A tyrosine on a helix of a bacterial inorganic diphosphatase marks one side of our binding site, which also takes in a cluster of acidic side chains and a loop rich in aromatic rings. Against this target we set a 74-residue helical minibinder. Every structure and binding outcome here is computed, not measured.

Target sequence: MDKIIGTIVKGHIDRPLGSAHPDYPDMIYPINYGYVDDVFAADGEEQDVYVFGTNEPIETFEGKVIAVYHRTNDNEDKWIVSLDGTDYSDEDILSAIEFQEQYFEGELLR

Starting binder: QRRRYSKREIREMRDALLFMLSRMPTDAQVMRFLRRPLNRRIVRIIYRNRGKFNAKARALIERAMRVLRELERQ

Predicted structure:
């Protein structure tokens, strides 16, 4: 976990900023959400990521992992990527991901 | 093959379903929502795993499961 923070990763966005969840259209993603290429979470699926640094929907990204959101009682984490390496505050990060993370116990790791 | 979802898709549906339930203040709304088989399936998954969520989410999950049981008695 702490070995990944500070590294540059690439990936794809499958929930672009402003898009609705395909099965639950009232849920709108206020941030680009996707996955890191060739990195797998504990369940064997792609590693999920929130991508910061733009106000536009994107399809792919390359950026710096600046933090990890660790859901305390879940076996998966969410990586936080900054497109330009900006080190967003804890408050800014937590505020942006609250739409989805408000239902979990978790902590932001640096 | 529409019934087959990846583990990642199930994770995302789990998270989105909690958002949806939070916007349904009445049992009637929840009951209508649960008439879809997919929604019943996801509710059972999150109920089985309810220890992974915070207290706010657990309250939503418990209510949804109670409504689901009532629907199944019909």
């Amino acid at each position: 976990m702490d070995k990944i923070i500070g590294t540059i990763v690439k990936g794809h966005i499958d929930r672009p900023l402003g898009s609705a969840h395909p099965d639950y259209p009232d849920m709108i993603y206020p941030i680009n959400y996707g996955y890191v290429d060739d990195v797998f979470a504990a369940d064997g699926e792609e590693q999920d990521v929130y991508v910061f640094g733009t106000n536009e929907p994107i399809e792919t990204f390359e950026g710096k992992v600046i933090a990890v959101y660790h859901r305390t009682n879940d076996n998966e984490d969410k990586w936080i990527v900054s497109l330009d390496g900006t080190d967003y505050s804890d408050e800014d990060i937590l505020s942006a991901i609250e739409f989805q993370e408000q239902y979990f116990e978790g902590e932001l790791l640096r | 093959q529409r019934r087959r979802y990846s583990k990642r898709e199930i994770r995302e549906m789990r998270d989105a379903l909690l958002f949806m339930l939070s916007r349904m203040p009445t049992d009637a709304q929840v009951m209508r929502f649960l008439r879809r088989p997919l929604n019943r399936r996801i509710v059972r998954i999150i109920y089985r795993n309810r220890g992974k969520f915070n207290a706010k989410a657990r309250a939503l999950i418990e209510r949804a499961m109670r409504v689901l049981r009532e629907l199944e008695r019909q």

The binder's first helix points R8 and R11 at the target's acidic cluster around D48, while binder L18, N54 and the fourth helix gather around that tyrosine, target Y103. Each trial mutates the reference, the best design so far, beginning with this one.

Could you tell me whether K52R+F53I+N54W gains or loses affinity?

Prediction: It loses a great deal. In the reference, binder K52 rests against target N73 and D74, binder F53 against target F104, and binder N54 hydrogen-bonds to the target backbone at Q102 and Y103. The variant cannot be placed reliably, so we cannot say which contact fails.

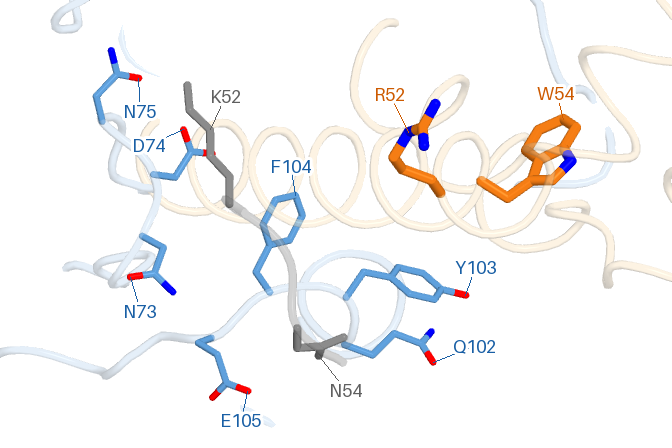
N54W and K52R overlaid on the reference pose near target D74 and Y103, with old side chains gray, new ones orange and target residues blue. Each close-up shows one of several predicted models, with close polar atoms joined by dashes; the text follows the consensus of the predictions, so the two can differ.

What is the net effect of S6V+E12D+N39V?

Prediction: A net loss in binding. Binder D12 keeps the salt bridge to target R15 and adds a hydrogen bond to target H21, while V6 stays peripheral. Valine at binder 39 cannot make asparagine's hydrogen bond to target Y24, a plausible cost, though not an isolated one.

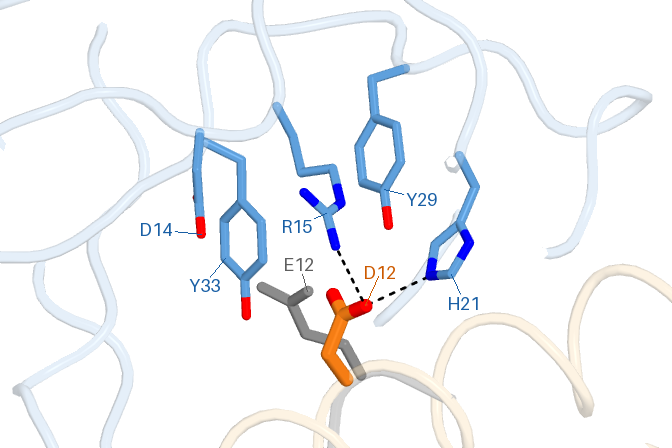
E12D beside target D14, R15 and H21.

What's the verdict on E12T+F19Y+A57G?

Prediction: Favourable, with better binding. Neutral T12 gives up a salt bridge but hydrogen-bonds to target R15 and H21, with no charge to repel target D14. Binder Y19 still lies against target M27, and binder G57 only grazes target Y103. We cannot divide the credit, and all three enter the reference.

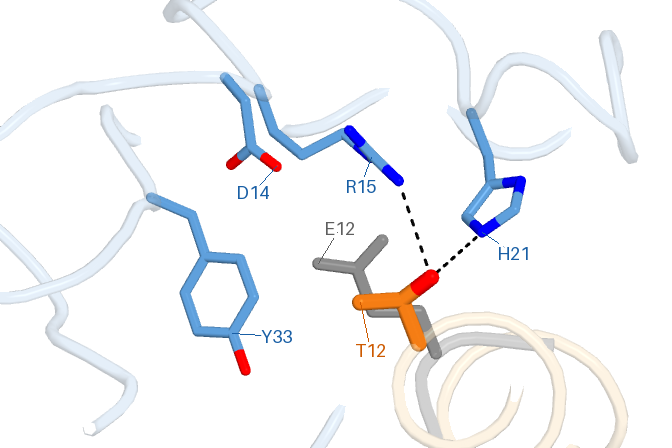
E12T with target D14, R15, H21 and Y33.

Would you keep K7N+D15L+A16Y or drop it?

Prediction: Drop it; binding suffers. Binder N7 still meets target E45, while L15 trades salt bridges with target R71 and K78 for nonpolar contact. Binder Y16 reaches target R15 and Y29, but binder T12 loses its bond to target H21. Perhaps the large ring unsettles its neighbours.

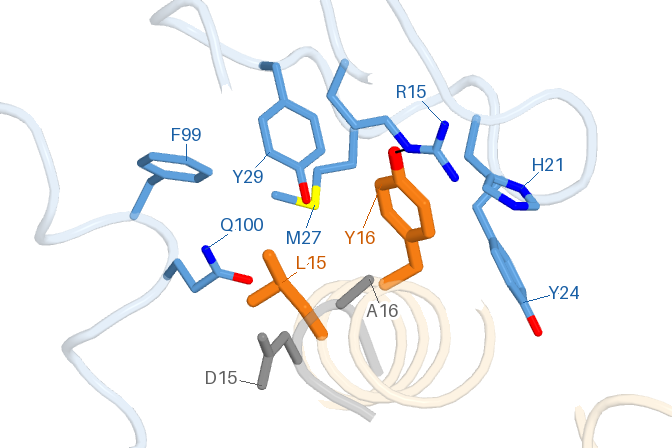
D15L and A16Y among target H21, M27, Y29 and Q100.

Does S6Y+F33I+R36T gain or lose affinity?

Prediction: It loses affinity. Binder positions 6 and 36 give up faint contacts with target E45 and D23, and I33 still leans on target Y24. Binder R8 also loses its packing against target E45, but these small changes offer no clear explanation.

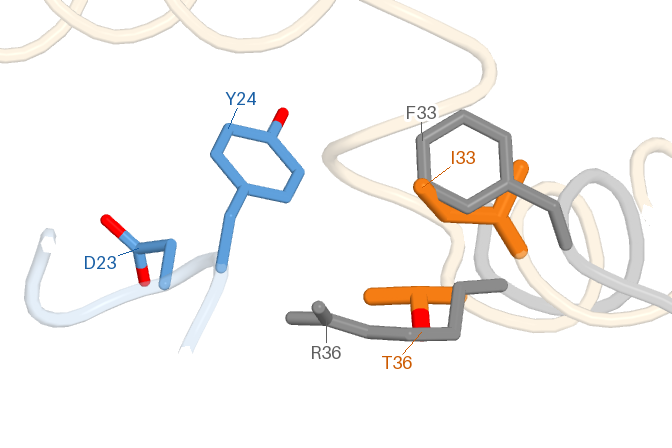
F33I and R36T near target D23 and Y24.

On balance, what does D15L+N39V do?

Prediction: It weakens binding. Binder L15 stays against target Q100 and F104, shedding both the attractions and the repulsions of aspartate. Binder V39 again forfeits the hydrogen bond to target Y24. Each mutation has appeared in another losing combination, and either could be responsible.

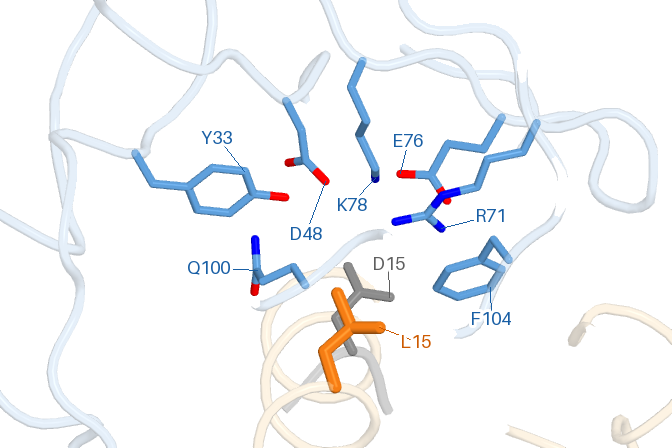
D15L amid target R71, K78, Q100 and F104.

How do you judge R8Y+L17G+F33L?

Prediction: Unfavourable, with weaker binding. Binder R8 forms salt bridges with target D14 and D48 and a hydrogen bond to the G34 backbone. Tyrosine instead meets target D23 in a shifted pose, and binder R11 loses its bridge to target D43. Losing the arginine probably matters, though glycine at 17 may also loosen the helix, and L33 hardly reaches target Y24.

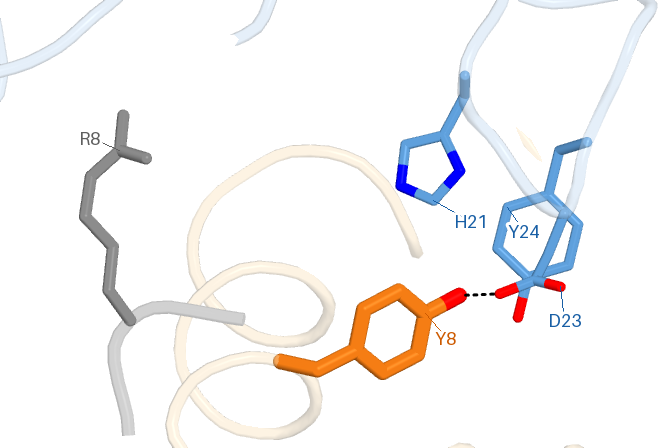
R8Y near target H21, D23 and Y24, with the old binder overlaid on the new pose.

Is T12Y+L18I+S22Y one to keep or to drop?

Prediction: Either way; binding hardly shifts. Binder Y12 exchanges hydrogen bonds with target R15 and H21 for one with D14. Binder I18 and Y22 both touch target Y103, although serine's hydrogen bond is gone. Gains and losses may cancel, and the reference stands.

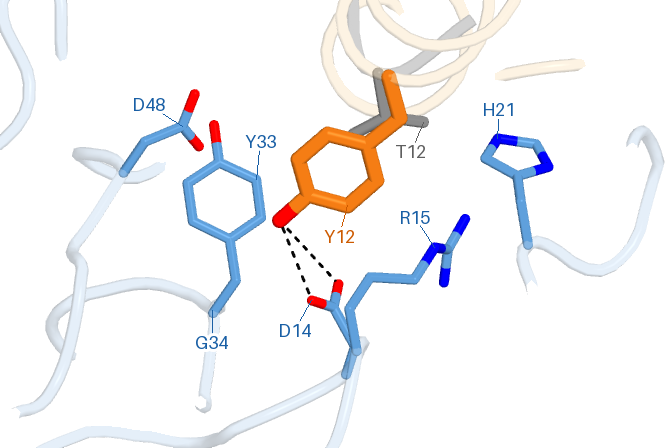
T12Y beside target D14, R15 and Y33.

Can you tell me which way affinity moves with R11N+A16F?

Prediction: It falls. Binder R11 pairs with target D43, D48 and E76, whereas the short, neutral asparagine only hydrogen-bonds to D43. Binder F16 leaves target H21 and Y24 for Y29 and F99. The lost charge is a likely cause, but added bulk at 16 may contribute.

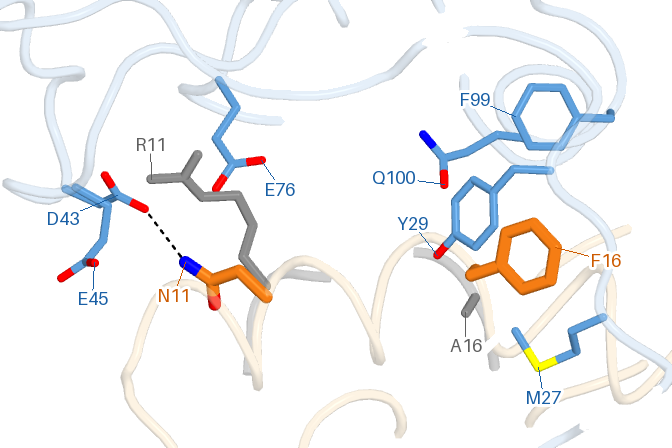
R11N and A16F with target D43, E76, Y29 and F99.

What net change comes from L18V+F33L?

Prediction: A net gain in binding. The smaller V18 still contacts target Y103, which binder F53 now reaches too, while L33 lets go of target Y24. A better fit around Y103 is possible, though the contacts do not settle it. Both mutations join the reference.

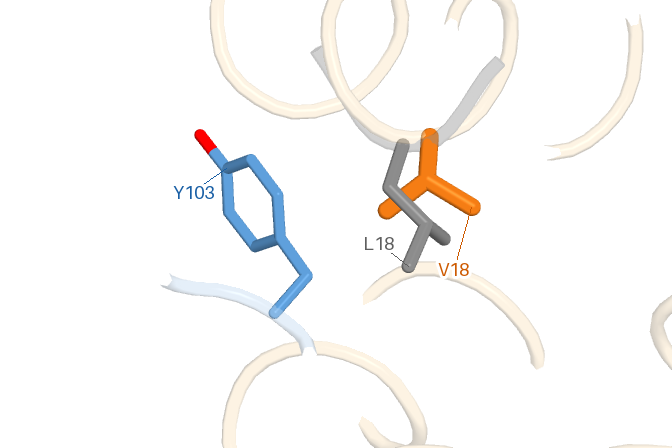
L18V next to target Y103.

What's your verdict on R8K+L17F+L60I?

Prediction: Unfavourable; binding weakens. Binder F17 and I60 preserve contact with target Y24 and Y103, respectively. Binder K8 remains positive, yet loses the bridges to target D14 and D48 and the bond to G34. This suggests that the site needs arginine's reach and broad hydrogen-bonding head as well as its charge.

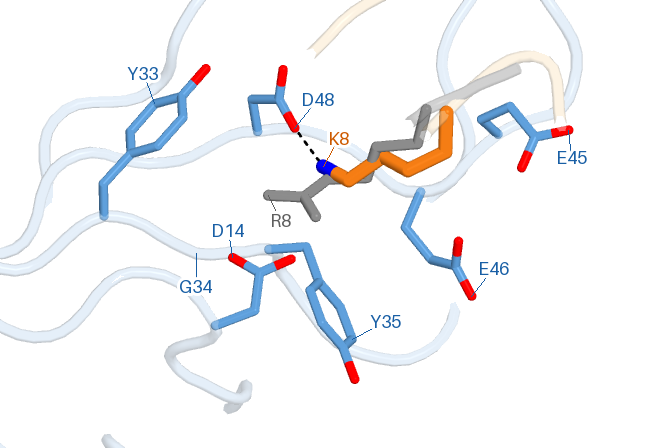
R8K among target D14, G34, E45 and D48.

Would you hold on to Y5R+R14V+K52Y?

Prediction: It makes little difference to binding. Binder V14 abandons salt bridges with target D74 and E76, but also escapes the positive charges of R71 and K78, perhaps an even trade. Binder Y52 lies against target N73 and D74 without lysine's salt bridge, and R5 finds no lasting partner. The reference is unchanged.

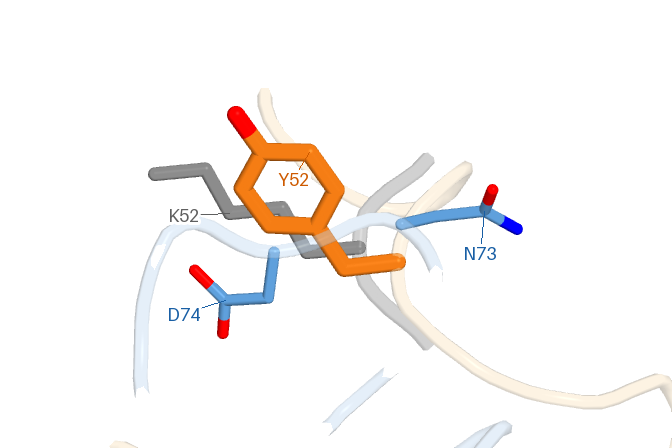
K52Y beside target N73 and D74.

Please tell me, does R11E+L17P+V18L gain or lose affinity?

Prediction: It loses heavily. Binder E11 gives up the acidic cluster, which should repel it, and turns to target R15 and Y29. Binder P17 loses contact with target Y24 and may distort the helix, while L18 simply restores an earlier residue. Both charge reversal and proline are suspects.

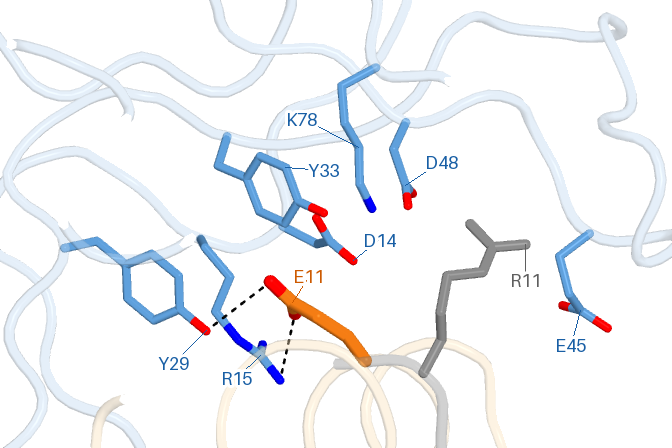
R11E with target R15, Y29 and D48.

What is the net effect of D15P alone?

Prediction: A net gain in binding. Proline keeps the packing against target Q100 and F104, losing a salt bridge to R71 along with a repulsion from E76. Elsewhere, binder Y19 and R23 pick up target D26. Proline usually strains a helix, and leucine also removed this charge in losing combinations, so a local change of shape may be what helps. P15 enters the reference.

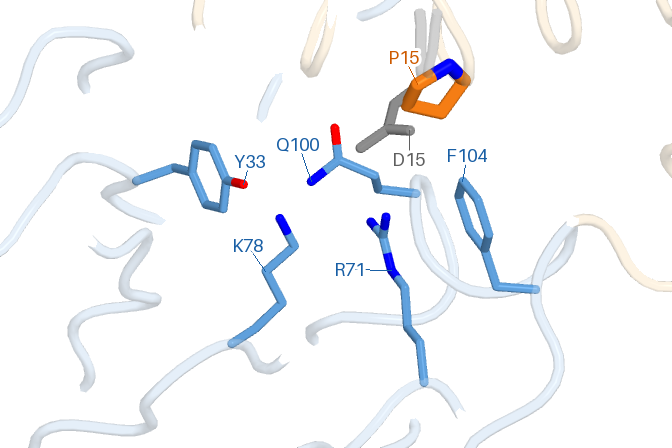
D15P near target R71, Q100 and F104.

What's the verdict on N54W by itself?

Prediction: Unfavourable, with weaker binding. The main-chain hydrogen bond to target Y103 survives, but the side-chain bonds to the target backbone at Q102 and F104 disappear. Tryptophan's packing against target F104 and E105 apparently cannot replace a small, well-placed amide.

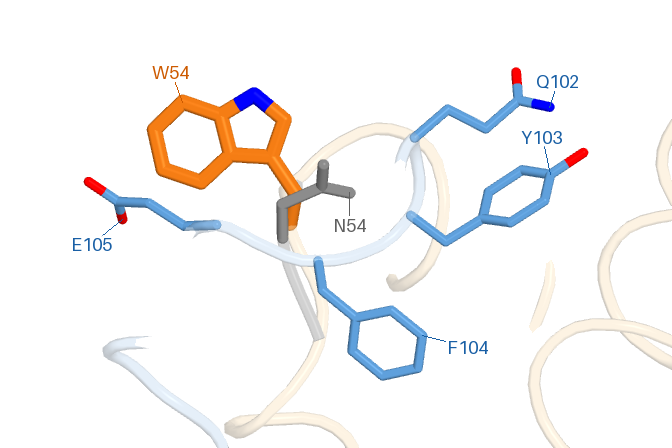
N54W along target Q102, Y103, F104 and E105.

Should we keep A16V or drop it?

Prediction: Either would do; binding is about the same. Valine retains target H21 and Y24 and adds M27, but binder T12 loses target H21, and binder Y19 and R23 lose target D26. The extra packing seems to be offset, and the reference keeps alanine.

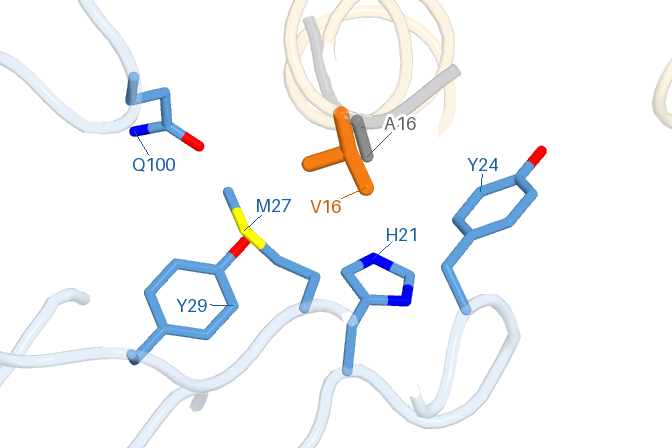
A16V among target H21, Y24 and M27.

Would you say R11T+S22W gains or loses affinity?

Prediction: It loses by a wide margin. Binder T11 only brushes the carboxylates that arginine bridges, and the bond to the target's E46 backbone is gone. Binder W22 also loses serine's hydrogen bond to target Y103. Since that bond vanished in an earlier neutral trial, position 11 is the likelier cause.

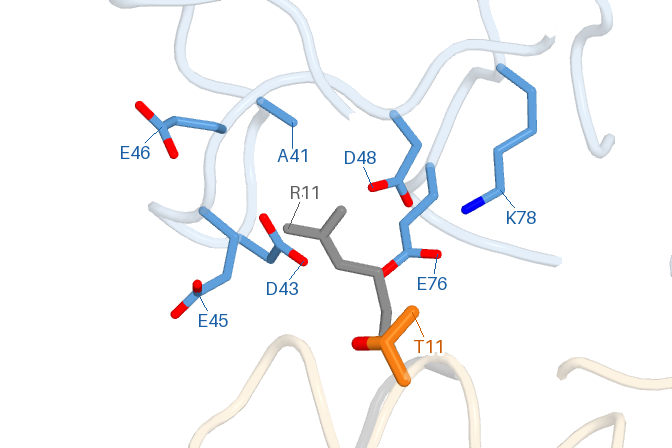
R11T facing target D43, D48 and E76.

Where does Y5F+M20S+I42A leave binding overall?

Prediction: With a net gain. Binder S20 keeps contact with target Y24 but leaves D26, while binder F5 stays off the target and A42 remains marginal. Binder A16 gains target M27, and the backbone of binder F53 bonds to target N73. The contacts single out no cause, and all three mutations are carried forward.

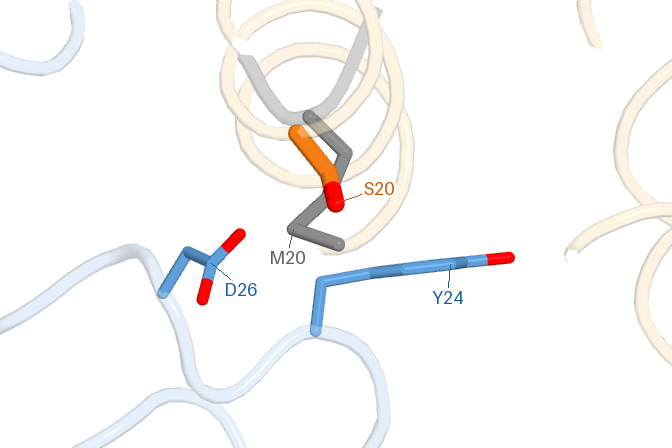
M20S beside target Y24 and D26.

And your verdict on N54I+K56Y?

Prediction: Strongly unfavourable, with much weaker binding. In the reference, both binder residues hydrogen-bond to target Q102 and lie against Y103. The variant has no dependable pose to inspect. Isoleucine cannot make asparagine's side-chain bonds, which fits the N54W result, although K56Y may share the blame.

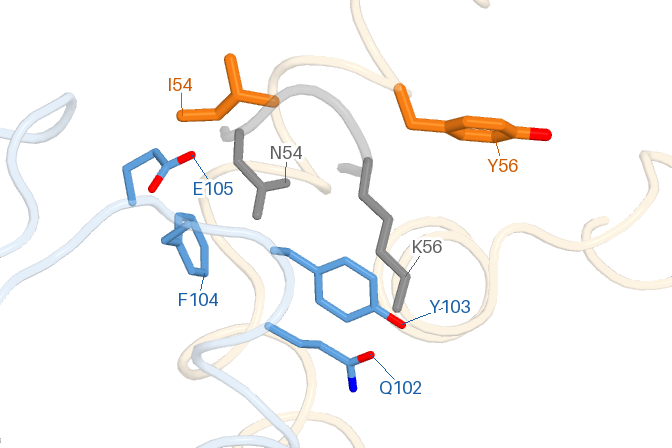
N54I and K56Y overlaid on the reference pose near target Q102, Y103 and F104.

The best design overall carries Y5F+E12T+D15P+L18V+F19Y+M20S+F33L+I42A+A57G. It is predicted to bind far better than the start, with a confidently modelled interface.

Final binder: QRRRFSKREIRTMRPALVYSLSRMPTDAQVMRLLRRPLNRRAVRIIYRNRGKFNAKGRALIERAMRVLRELERQ

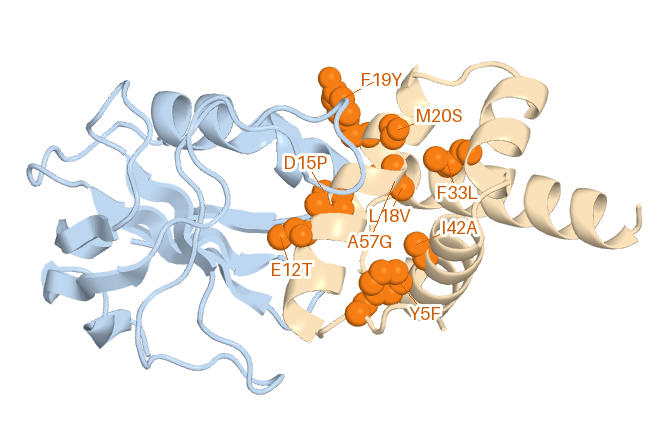
The final complex, with the target pale blue, the binder pale orange and side chains that differ from the start as orange spheres.

So what does this target want from a binder? The predictions favour arginines at binder 8 and 11, reaching the acidic cluster of target D14, D43 and D48, and asparagine at binder 54, hydrogen-bonding to the backbone on either side of target Y103. They favour surrounding that tyrosine with nonpolar side chains, here binder V18, F53 and L60.

Between these anchors, the predictions lean toward compact, uncharged binder residues: proline at 15 against target Q100 and F104, alanine or valine at 16, threonine at 12 and serine at 20. Only the proline's benefit appears in isolation. Binder N39 seems worth keeping for its bond to target Y24, while binder 14 and 52 look more tolerant. The predictions discourage replacing either anchoring arginine, even with lysine at 8, or putting a hydrophobic side chain at 54, and, less certainly, placing a large ring at 16.